# Fitting a minibinder to a helical face of an acyltransferase

An arginine flanked by leucines marks a largely helical site on our target, an acyltransferase from Chromatiaceae. We follow a 66-residue minibinder against this site. All structures and effects come from computation, not experiment.

Target sequence: MSGDIDRRMFRLGQDAGRRTLARSPEIAAISADMAAQARRELLIHDPRLEAALYDQIPFLEAVRRLALARPGFCVRVLLFDPRAATQVGHRLIELARRLTSRVTIRRVADEDQERLDAFLIVDETGYVHRPLAERMEAIADYANPRDARRMRQDFERLWERGSVDAELRQLFI

Starting binder: MKDPFEEKYSPEQKKVLNWWRRMLPLHDELMARTAQWAKENGGASEEEILAYQRKLKAKLYAHLDD

Predicted starting complex, target first:
């Protein structure tokens, strides 16, 4: 009903507790709600950059708003297959193209593609984790800095070894 | 959806917001016309469909920042 950005489901950093999600709309809603509360960064590791979660207007608005408010690479995305993820229609990639200093996408190195989960990390504080990226089953927690920081360490290790693929560069021209 | 901070945005940030608002309907058109072209050209490879889409995108997006 309201177009107000402060309509929240749960509060990042305050409403602790693991929530099991088994439906795509629930996962998408939680992901967008948590992302909309980001103050510092959004980190996405998703083999296929699942459009049902990350090519949804509420999530994209959260990304755009953070990217406009924060200098530097505040939104970082890791994926496996740039060709599959750059299928025409993924608006997160369009945002990255327009805001290249704020939203950055890398391909996960081949040797690191044994990891088949997907996760969103918000501000080293909250997360949405899918133990198998090909399935729409997730665990979310708005306030678990211990687990969020552990996942962030994994993200940084993958990021440092990741690369900007030639296919991604062609799409940005 | 309204952005509550829009009035505080710098000129450069307002350009991005304007681009975003203009891009969304053009993106929908790009997707629809690419899908129609692919249907009409059922023997086309994935690479040929993407080449068509790249050309169409360049045309549709030519003036987004004007």
């Amino acid at each position: 009903m309201s177009g107000d950005i402060d309509r929240r489901m749960f509060r990042l950093g305050q409403d602790a507790g693991r929530r099991t999600l088994a439906r795509s709309p629930e996962i998408a809603a939680i992901s967008a709600d948590m992302a909309a509360q980001a103050r510092r960064e959004l980190l996405i590791h998703d083999p296929r950059l699942e459009a049902a979660l990350y090519d949804q207007i509420p999530f994209l608005e959260a990304v755009r708003r953070l990217a406009l408010a924060r200098p530097g690479f505040c939104v970082r995305v890791l994926l496996f297959d740039p060709r599959a993820a750059t299928q025409v229609g993924h608006r997160l990639i369009e945002l990255a193209r327009r805001l290249t200093s704020r939203v950055t996408i890398r391909r996960v190195a081949d040797e690191d593609q044994e990891r088949l989960d997907a996760f969103l990390i918000v501000d080293e504080t909250g997360y949405v984790h899918r133990p198998l990226a090909e399935r729409m089953e997730a665990i979310a927690d708005y306030a678990n800095p211990r687990d969020a920081r552990r996942m962030r360490q994994d993200f940084e290790r993958l990021w440092e070894r990741g690369s900007v693929d030639a296919e991604l560069r062609q799409l940005f021209i | 959806m309204k952005d509550p901070f829009e009035e505080k945005y710098s000129p450069e940030q307002k350009k991005v917001l304007n681009w975003w608002r203009r891009m969304l309907p053009l993106h929908d058109e790009l997707m629809a016309r690419t899908a129609q072209w692919a249907k009409e050209n059922g023997g086309a490879s994935e690479e040929e469909i993407l080449a068509y889409q790249r050309k169409l995108k360049a045309k549709l997006y030519a003036h987004l920042d004007d």

Each variant is compared with the parent sequence, the best design so far. Mutations always belong to the binder, and the residues they contact belong to the target.

## 1. D3N/L17A

Asp3, in the binder's opening loop, forms a salt bridge with Arg64, while Leu17 in the first helix rests against the same arginine. These mutations are predicted to weaken binding greatly. No reliable complex emerges, perhaps because Arg64 loses both a countercharge and a nonpolar support.

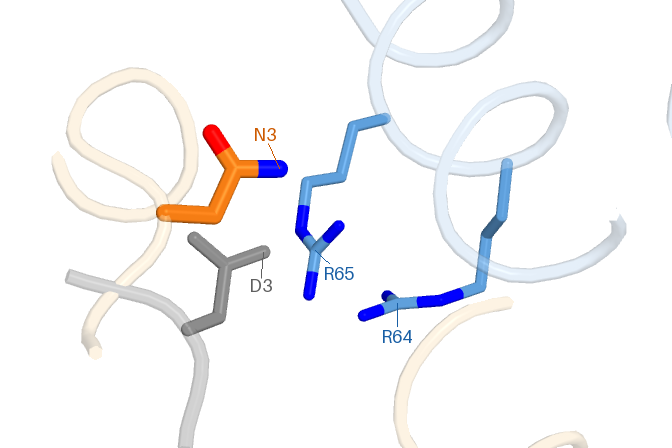
D3N near target Arg64 and Arg65, with the old side chain gray, the new one orange and target residues blue. Throughout, dashed lines are the polar contacts of just the one model drawn; the description keeps to bonds found in a majority of the models.

## 2. Y9L/L30R

Loop residue Tyr9 lies against Leu68; Leu30 has no steady partner. In predicted binding, the advantage goes to the parent sequence. Arg30 hydrogen-bonds to the Val88 backbone and the binder's Phe5 reaches Leu68 and Ala69, but Leu9 only grazes Leu68. Losing the Asp3 salt bridge and the Leu24 contact with Ile57 may outweigh the gains.

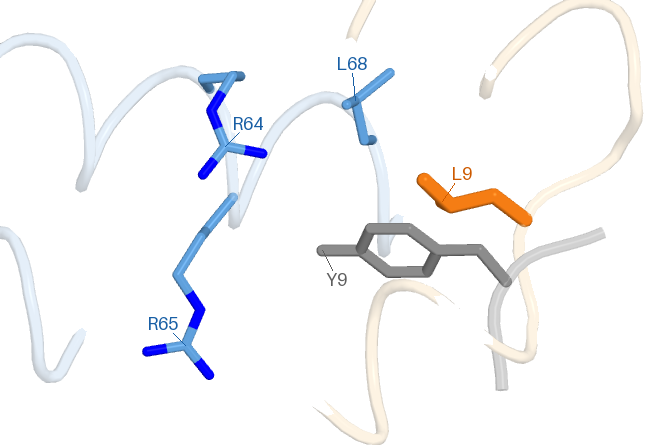
Y9L near target Arg64, Arg65 and Leu68.

## 3. L24D/H27W

In the first helix, Leu24 meets Ile57, while His27 touches Gly89 and Arg91 and hydrogen-bonds to the Gly89 backbone. With L24D/H27W, the modelled binder appears to bind far less tightly. Its placement is uncertain; a charge beside Ile57 or crowding by tryptophan could be responsible.

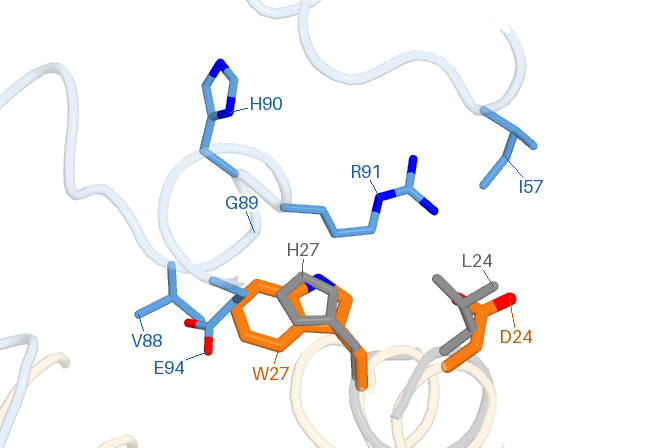
L24D/H27W overlaid on the parent pose, near target Ile57, Gly89 and Arg91.

## 4. W19Y/W20D

Trp19 covers Leu95 and Arg98. Trp20 contacts Leu60, Glu61, Arg64 and Leu95, and hydrogen-bonds to Glu61. Once these mutations are present, expected affinity is much lower, and no dependable pose is found. Aspartate probably suits a nonpolar patch bordered by glutamate poorly, although W19Y may contribute.

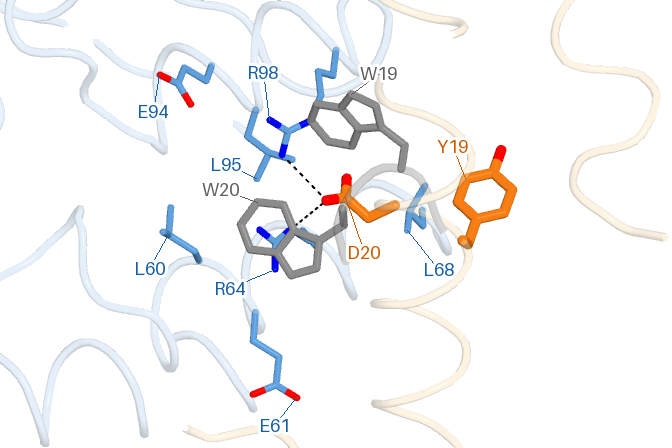
W19Y/W20D near target Leu60, Glu61, Arg64, Leu95 and Arg98.

## 5. D3S/P4M

Asp3 pairs with Arg64, and Pro4 brushes Arg65. This variant is predicted to be the weaker binder. Neither new residue finds a steady partner, and the pose shifts: Lys57 trades its Glu94 salt bridge for Gly89, Val16 leaves Leu68, and Trp20 leaves Leu95. The original loop may help hold the binder in register.

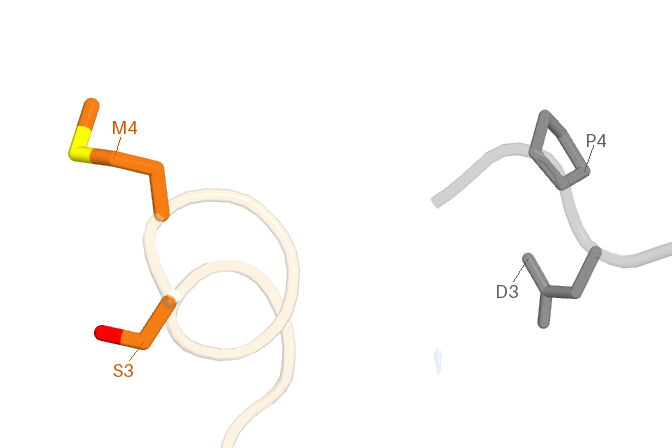
D3S/P4M, with the old binder overlaid on the new pose.

## 6. V16F/Q53N

Val16 sits against Leu68 and Leu99; Gln53, in the second helix, skims Val88. Under V16F/Q53N, predicted binding is essentially unaffected. Phe16 additionally reaches Arg64, Leu95 and Arg98, while Asn53 stays marginal. New contacts form elsewhere, but Gln13 loses its hydrogen bond to the Leu68 backbone, so gains and losses may cancel.

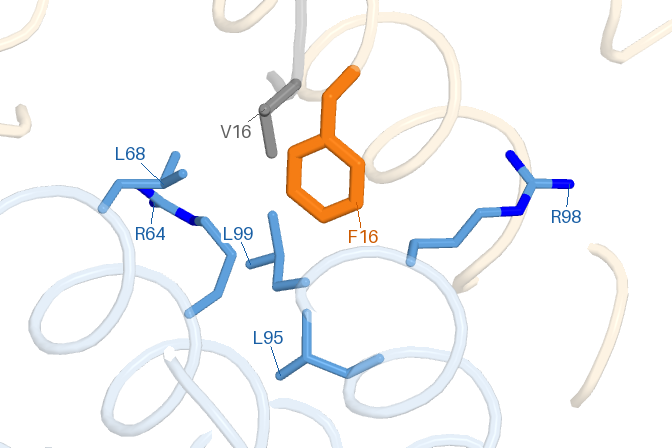
V16F near target Arg64, Leu68, Leu95, Arg98 and Leu99.

## 7. Q13T/L50W

Gln13, early in the first helix, leans on Leu68 and hydrogen-bonds to its backbone. Leu50, in the second, just reaches Val88. The computed effect is to weaken binding sharply, leaving no trustworthy complex. Branched threonine may sit poorly in the helix, or tryptophan may be too large.

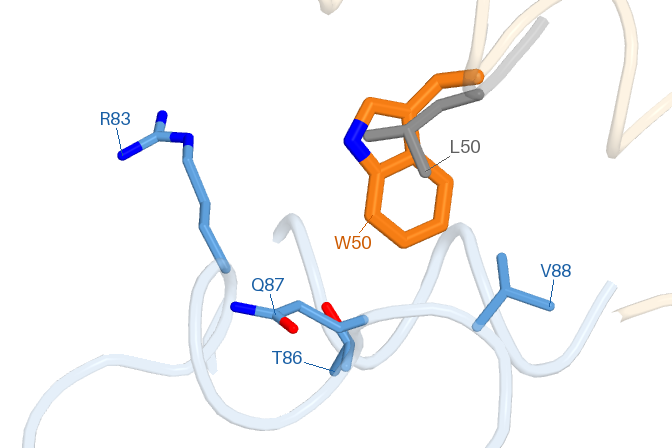
L50W overlaid on the parent pose, near target Gln87 and Val88.

## 8. H27Y/Q53F

His27 engages Gly89 and Arg91, whereas Gln53 hardly meets Val88. In predicted binding, the advantage goes to the variant. Tyr27 keeps only the Arg91 contact, but Phe53 settles onto Val88 and Gly89. Glycine leaves room for a flat ring to approach the backbone, which plausibly helps. This variant becomes the parent sequence.

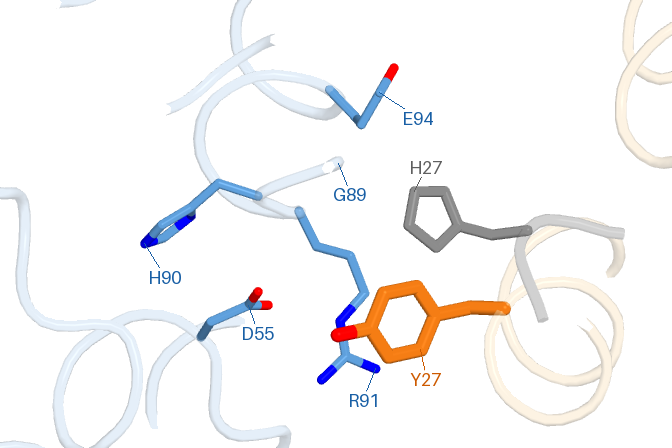
H27Y near target Asp55, Gly89 and Arg91.

## 9. M31Y/L50A

Met31 now lacks a steady partner, and Leu50 grazes Gln87 and Val88. With M31Y/L50A, the modelled binder appears to bind about as tightly. Tyr31 hydrogen-bonds to the Val88 backbone and Tyr27 to Asp55, while Ala50 loses touch. Exposed hydrogen bonds may add little because they replace bonds to water. The parent sequence is kept.

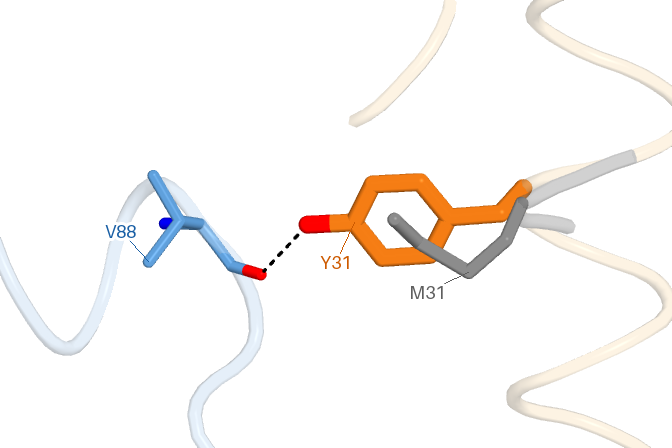
M31Y near target Val88.

## 10. Q13F/K57R

Gln13 contacts Leu68. Lys57, in the second helix, forms a salt bridge with Glu94 close to the like-charged Arg97. Once both are replaced, expected affinity is far lower, and the binder cannot be placed reliably. Phenylalanine may crowd Leu68, or arginine may fit badly beside Arg97.

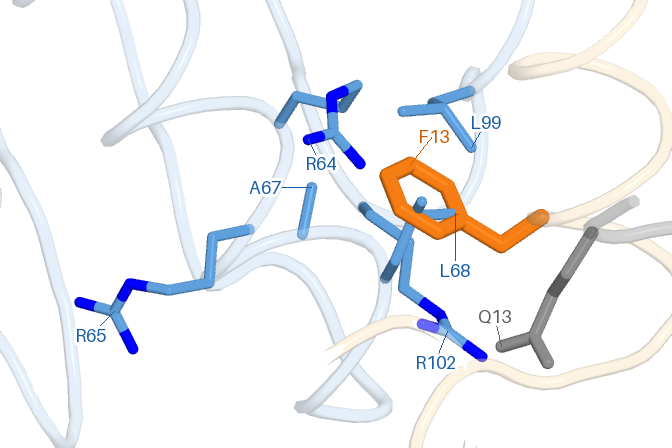
Q13F overlaid on the parent pose, near target Leu68, Leu99 and Arg102.

## 11. F5D/Q13A

Loop residue Phe5 has no steady contact, while Gln13 bonds to the Leu68 backbone. This variant is predicted to be the stronger binder. Ala13 still rests on Leu68 without the hydrogen bond, and Asp5 brushes Ala69. The contacts do not explain the gain, though added negative charge may suit this arginine-rich face. Both mutations join the parent sequence.

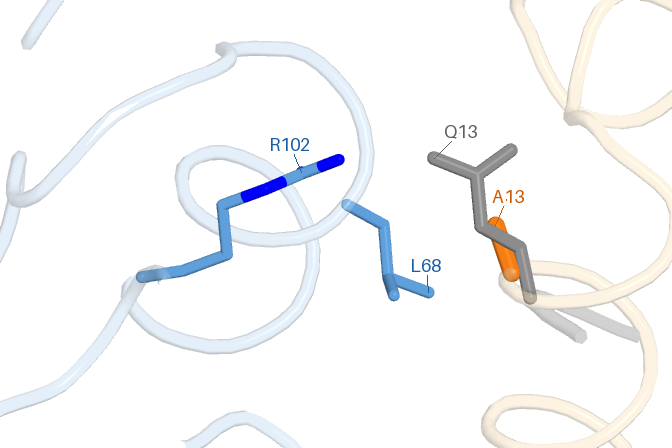
Q13A near target Leu68 and Arg102.

## 12. E47D/L50A

In the second helix, Glu47 has no steady partner and Leu50 skims Gln87. Under E47D/L50A, predicted binding is worse. Yet Asp47 brushes Gln87, Ala50 nestles against it, and Val16 gains Arg98. The contacts offer no explanation; aspartate's lower helix propensity is one possibility.

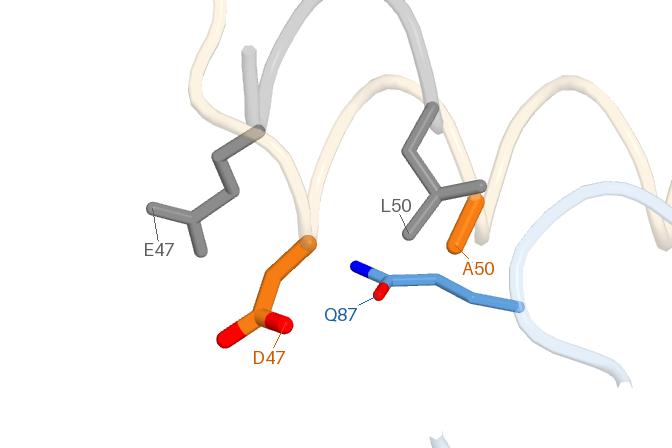
E47D/L50A near target Gln87.

## 13. Y9F/D65Y

Tyr9 covers Leu68 and Ala69, and Asp65, in the binder's tail, pairs with Arg98. These mutations are predicted to weaken binding severely, and no credible pose results. Removing the countercharge to Arg98 is a likely cause, but the missing Tyr9 hydroxyl could also matter.

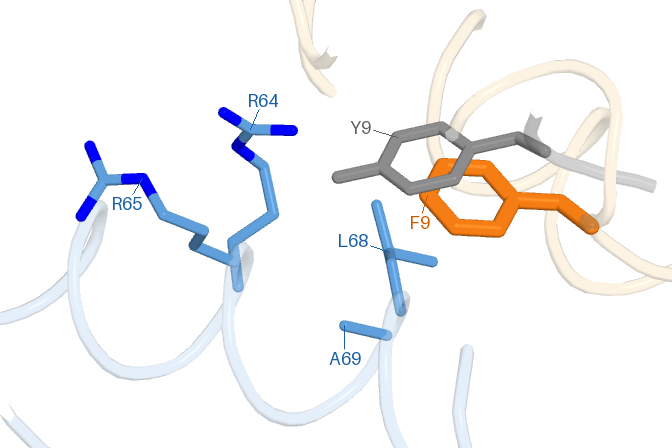
Y9F near target Arg64, Arg65, Leu68 and Ala69.

## 14. A13Q/Y27H

Ala13 touches Leu68 and Tyr27 touches Arg91; both mutations restore starting residues. In predicted binding, the comparison is roughly a tie. Gln13 regains its backbone hydrogen bond, and His27 contacts Arg91. This suggests that Phe53 and Asp5 supplied the earlier gains, unless the reversions offset each other. The parent sequence stands.

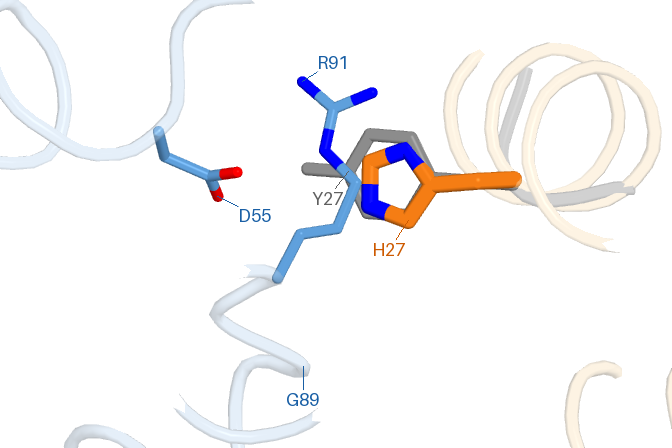
Y27H near target Asp55, Gly89 and Arg91.

## 15. V16Y/K57Y

Val16 contacts Leu68 and Leu99, and Lys57 pairs with Glu94. With V16Y/K57Y, the modelled binder appears to bind much less tightly and has no well-defined position. Since phenylalanine was tolerated at 16, a buried hydroxyl or the lost salt bridge seems likelier than ring size alone.

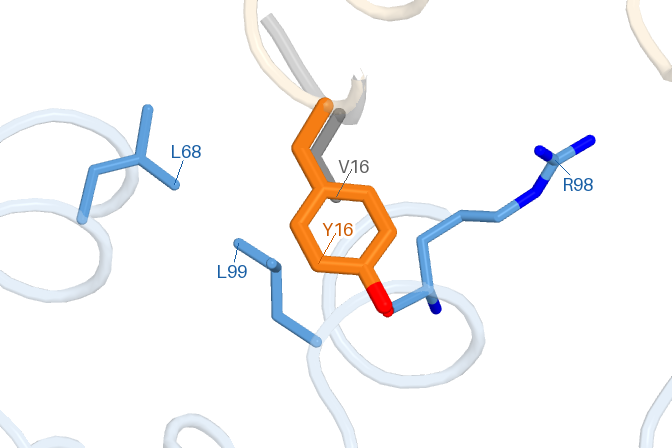
V16Y near target Leu68, Arg98 and Leu99.

## 16. Y9A/L50V

Tyr9 spans Leu68 and Ala69, while Leu50 lightly meets Gln87. Once these mutations are in, expected affinity is much lower. Val50 lies against Gln87, but Ala9 loses contact and the pose shifts. As in the Y9L variant, the Asp3 salt bridge and Leu24 contact with Ile57 disappear, suggesting that Tyr9 steadies the loop and the wider interface.

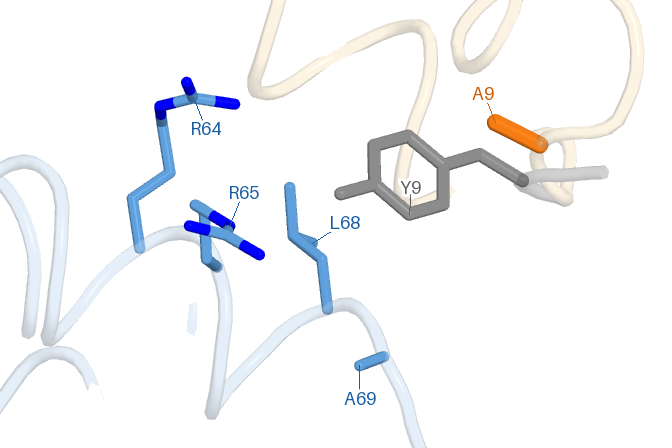
Y9A near target Arg64, Arg65, Leu68 and Ala69.

## 17. K39E/L50F

Lys39, in the first helix, has no steady partner, and Leu50 grazes Gln87. This variant is predicted to be neither clearly stronger nor weaker. Glu39 remains unengaged, Phe50 reaches Val88, and Val16 gains Arg98. Extra coverage at this edge seems to add little, and neither mutation is kept.

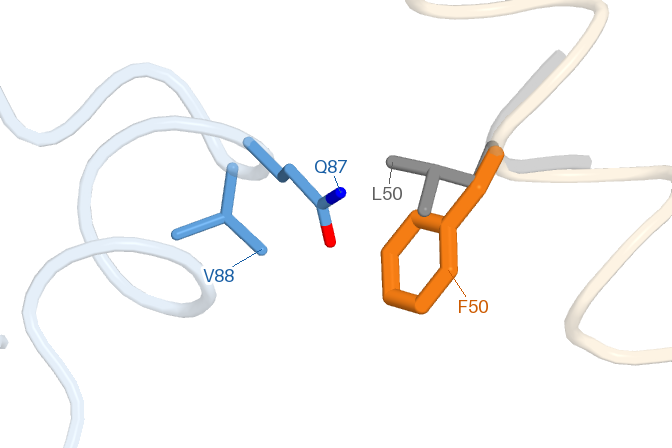
L50F near target Gln87 and Val88.

## 18. W20M/L24Y

Trp20 contacts Leu60, Arg64 and Leu95 and hydrogen-bonds to Glu61; Leu24 meets Ile57. Under W20M/L24Y, predicted binding is about the same. Met20 preserves the packing, and Tyr24 keeps Ile57 while taking over the hydrogen bond, although Val16 leaves Leu68. The pair apparently redistributes the same tasks. The parent sequence is retained.

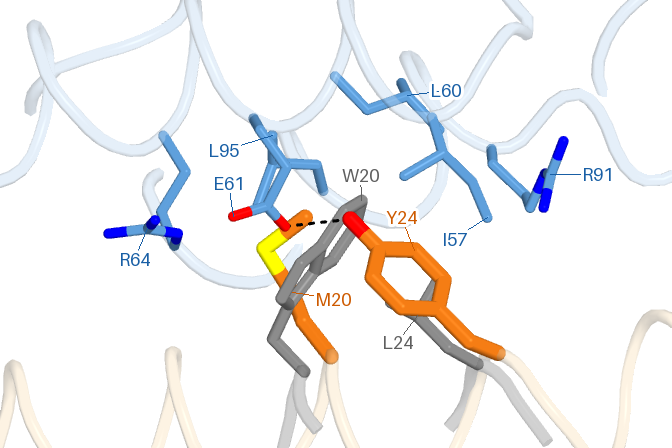
W20M/L24Y near target Ile57, Leu60, Glu61, Arg64 and Leu95.

## The resulting design

The best design is variant 11, carrying F5D/Q13A/H27Y/Q53F. Its interface is modelled with confidence, and its predicted binding is far better than that of the starting binder.

Final binder: MKDPDEEKYSPEAKKVLNWWRRMLPLYDELMARTAQWAKENGGASEEEILAYFRKLKAKLYAHLDD

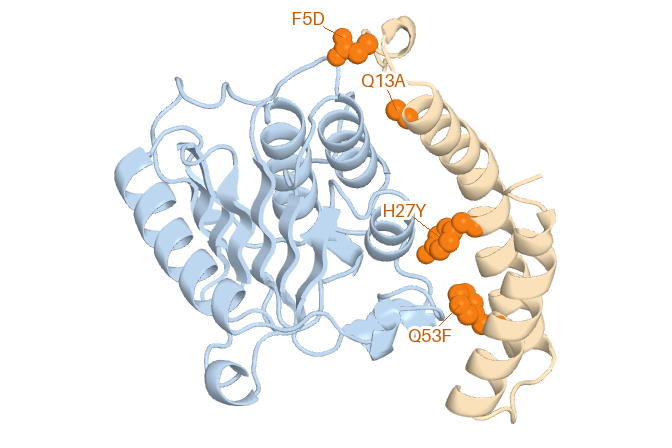
The final complex, with the target pale blue, the binder pale orange and the mutated side chains as orange spheres.

## What the target asks of a binder

The predictions favor nonpolar coverage of the target's leucines by binder residues Val16, Leu17, Trp19 and Trp20, with Leu24 against Ile57. Met20 with Tyr24 is an alternative that retains a hydrogen bond to Glu61. They also favor tyrosine at binder position 9, over Leu68 and Ala69, and phenylalanine at 53, over Val88 and Gly89. Alanine or glutamine serves at 13, and tyrosine or histidine at 27.

Around this core, the favored designs pair binder Asp3, Lys57 and Asp65 with target Arg64, Glu94 and Arg98, respectively, and carry aspartate at 5. The predictions discourage removing those salt bridges, shrinking Tyr9, placing aspartate at 20 or 24, and putting threonine or phenylalanine at 13. Because every variant combines two mutations, these preferences for single positions remain inferences.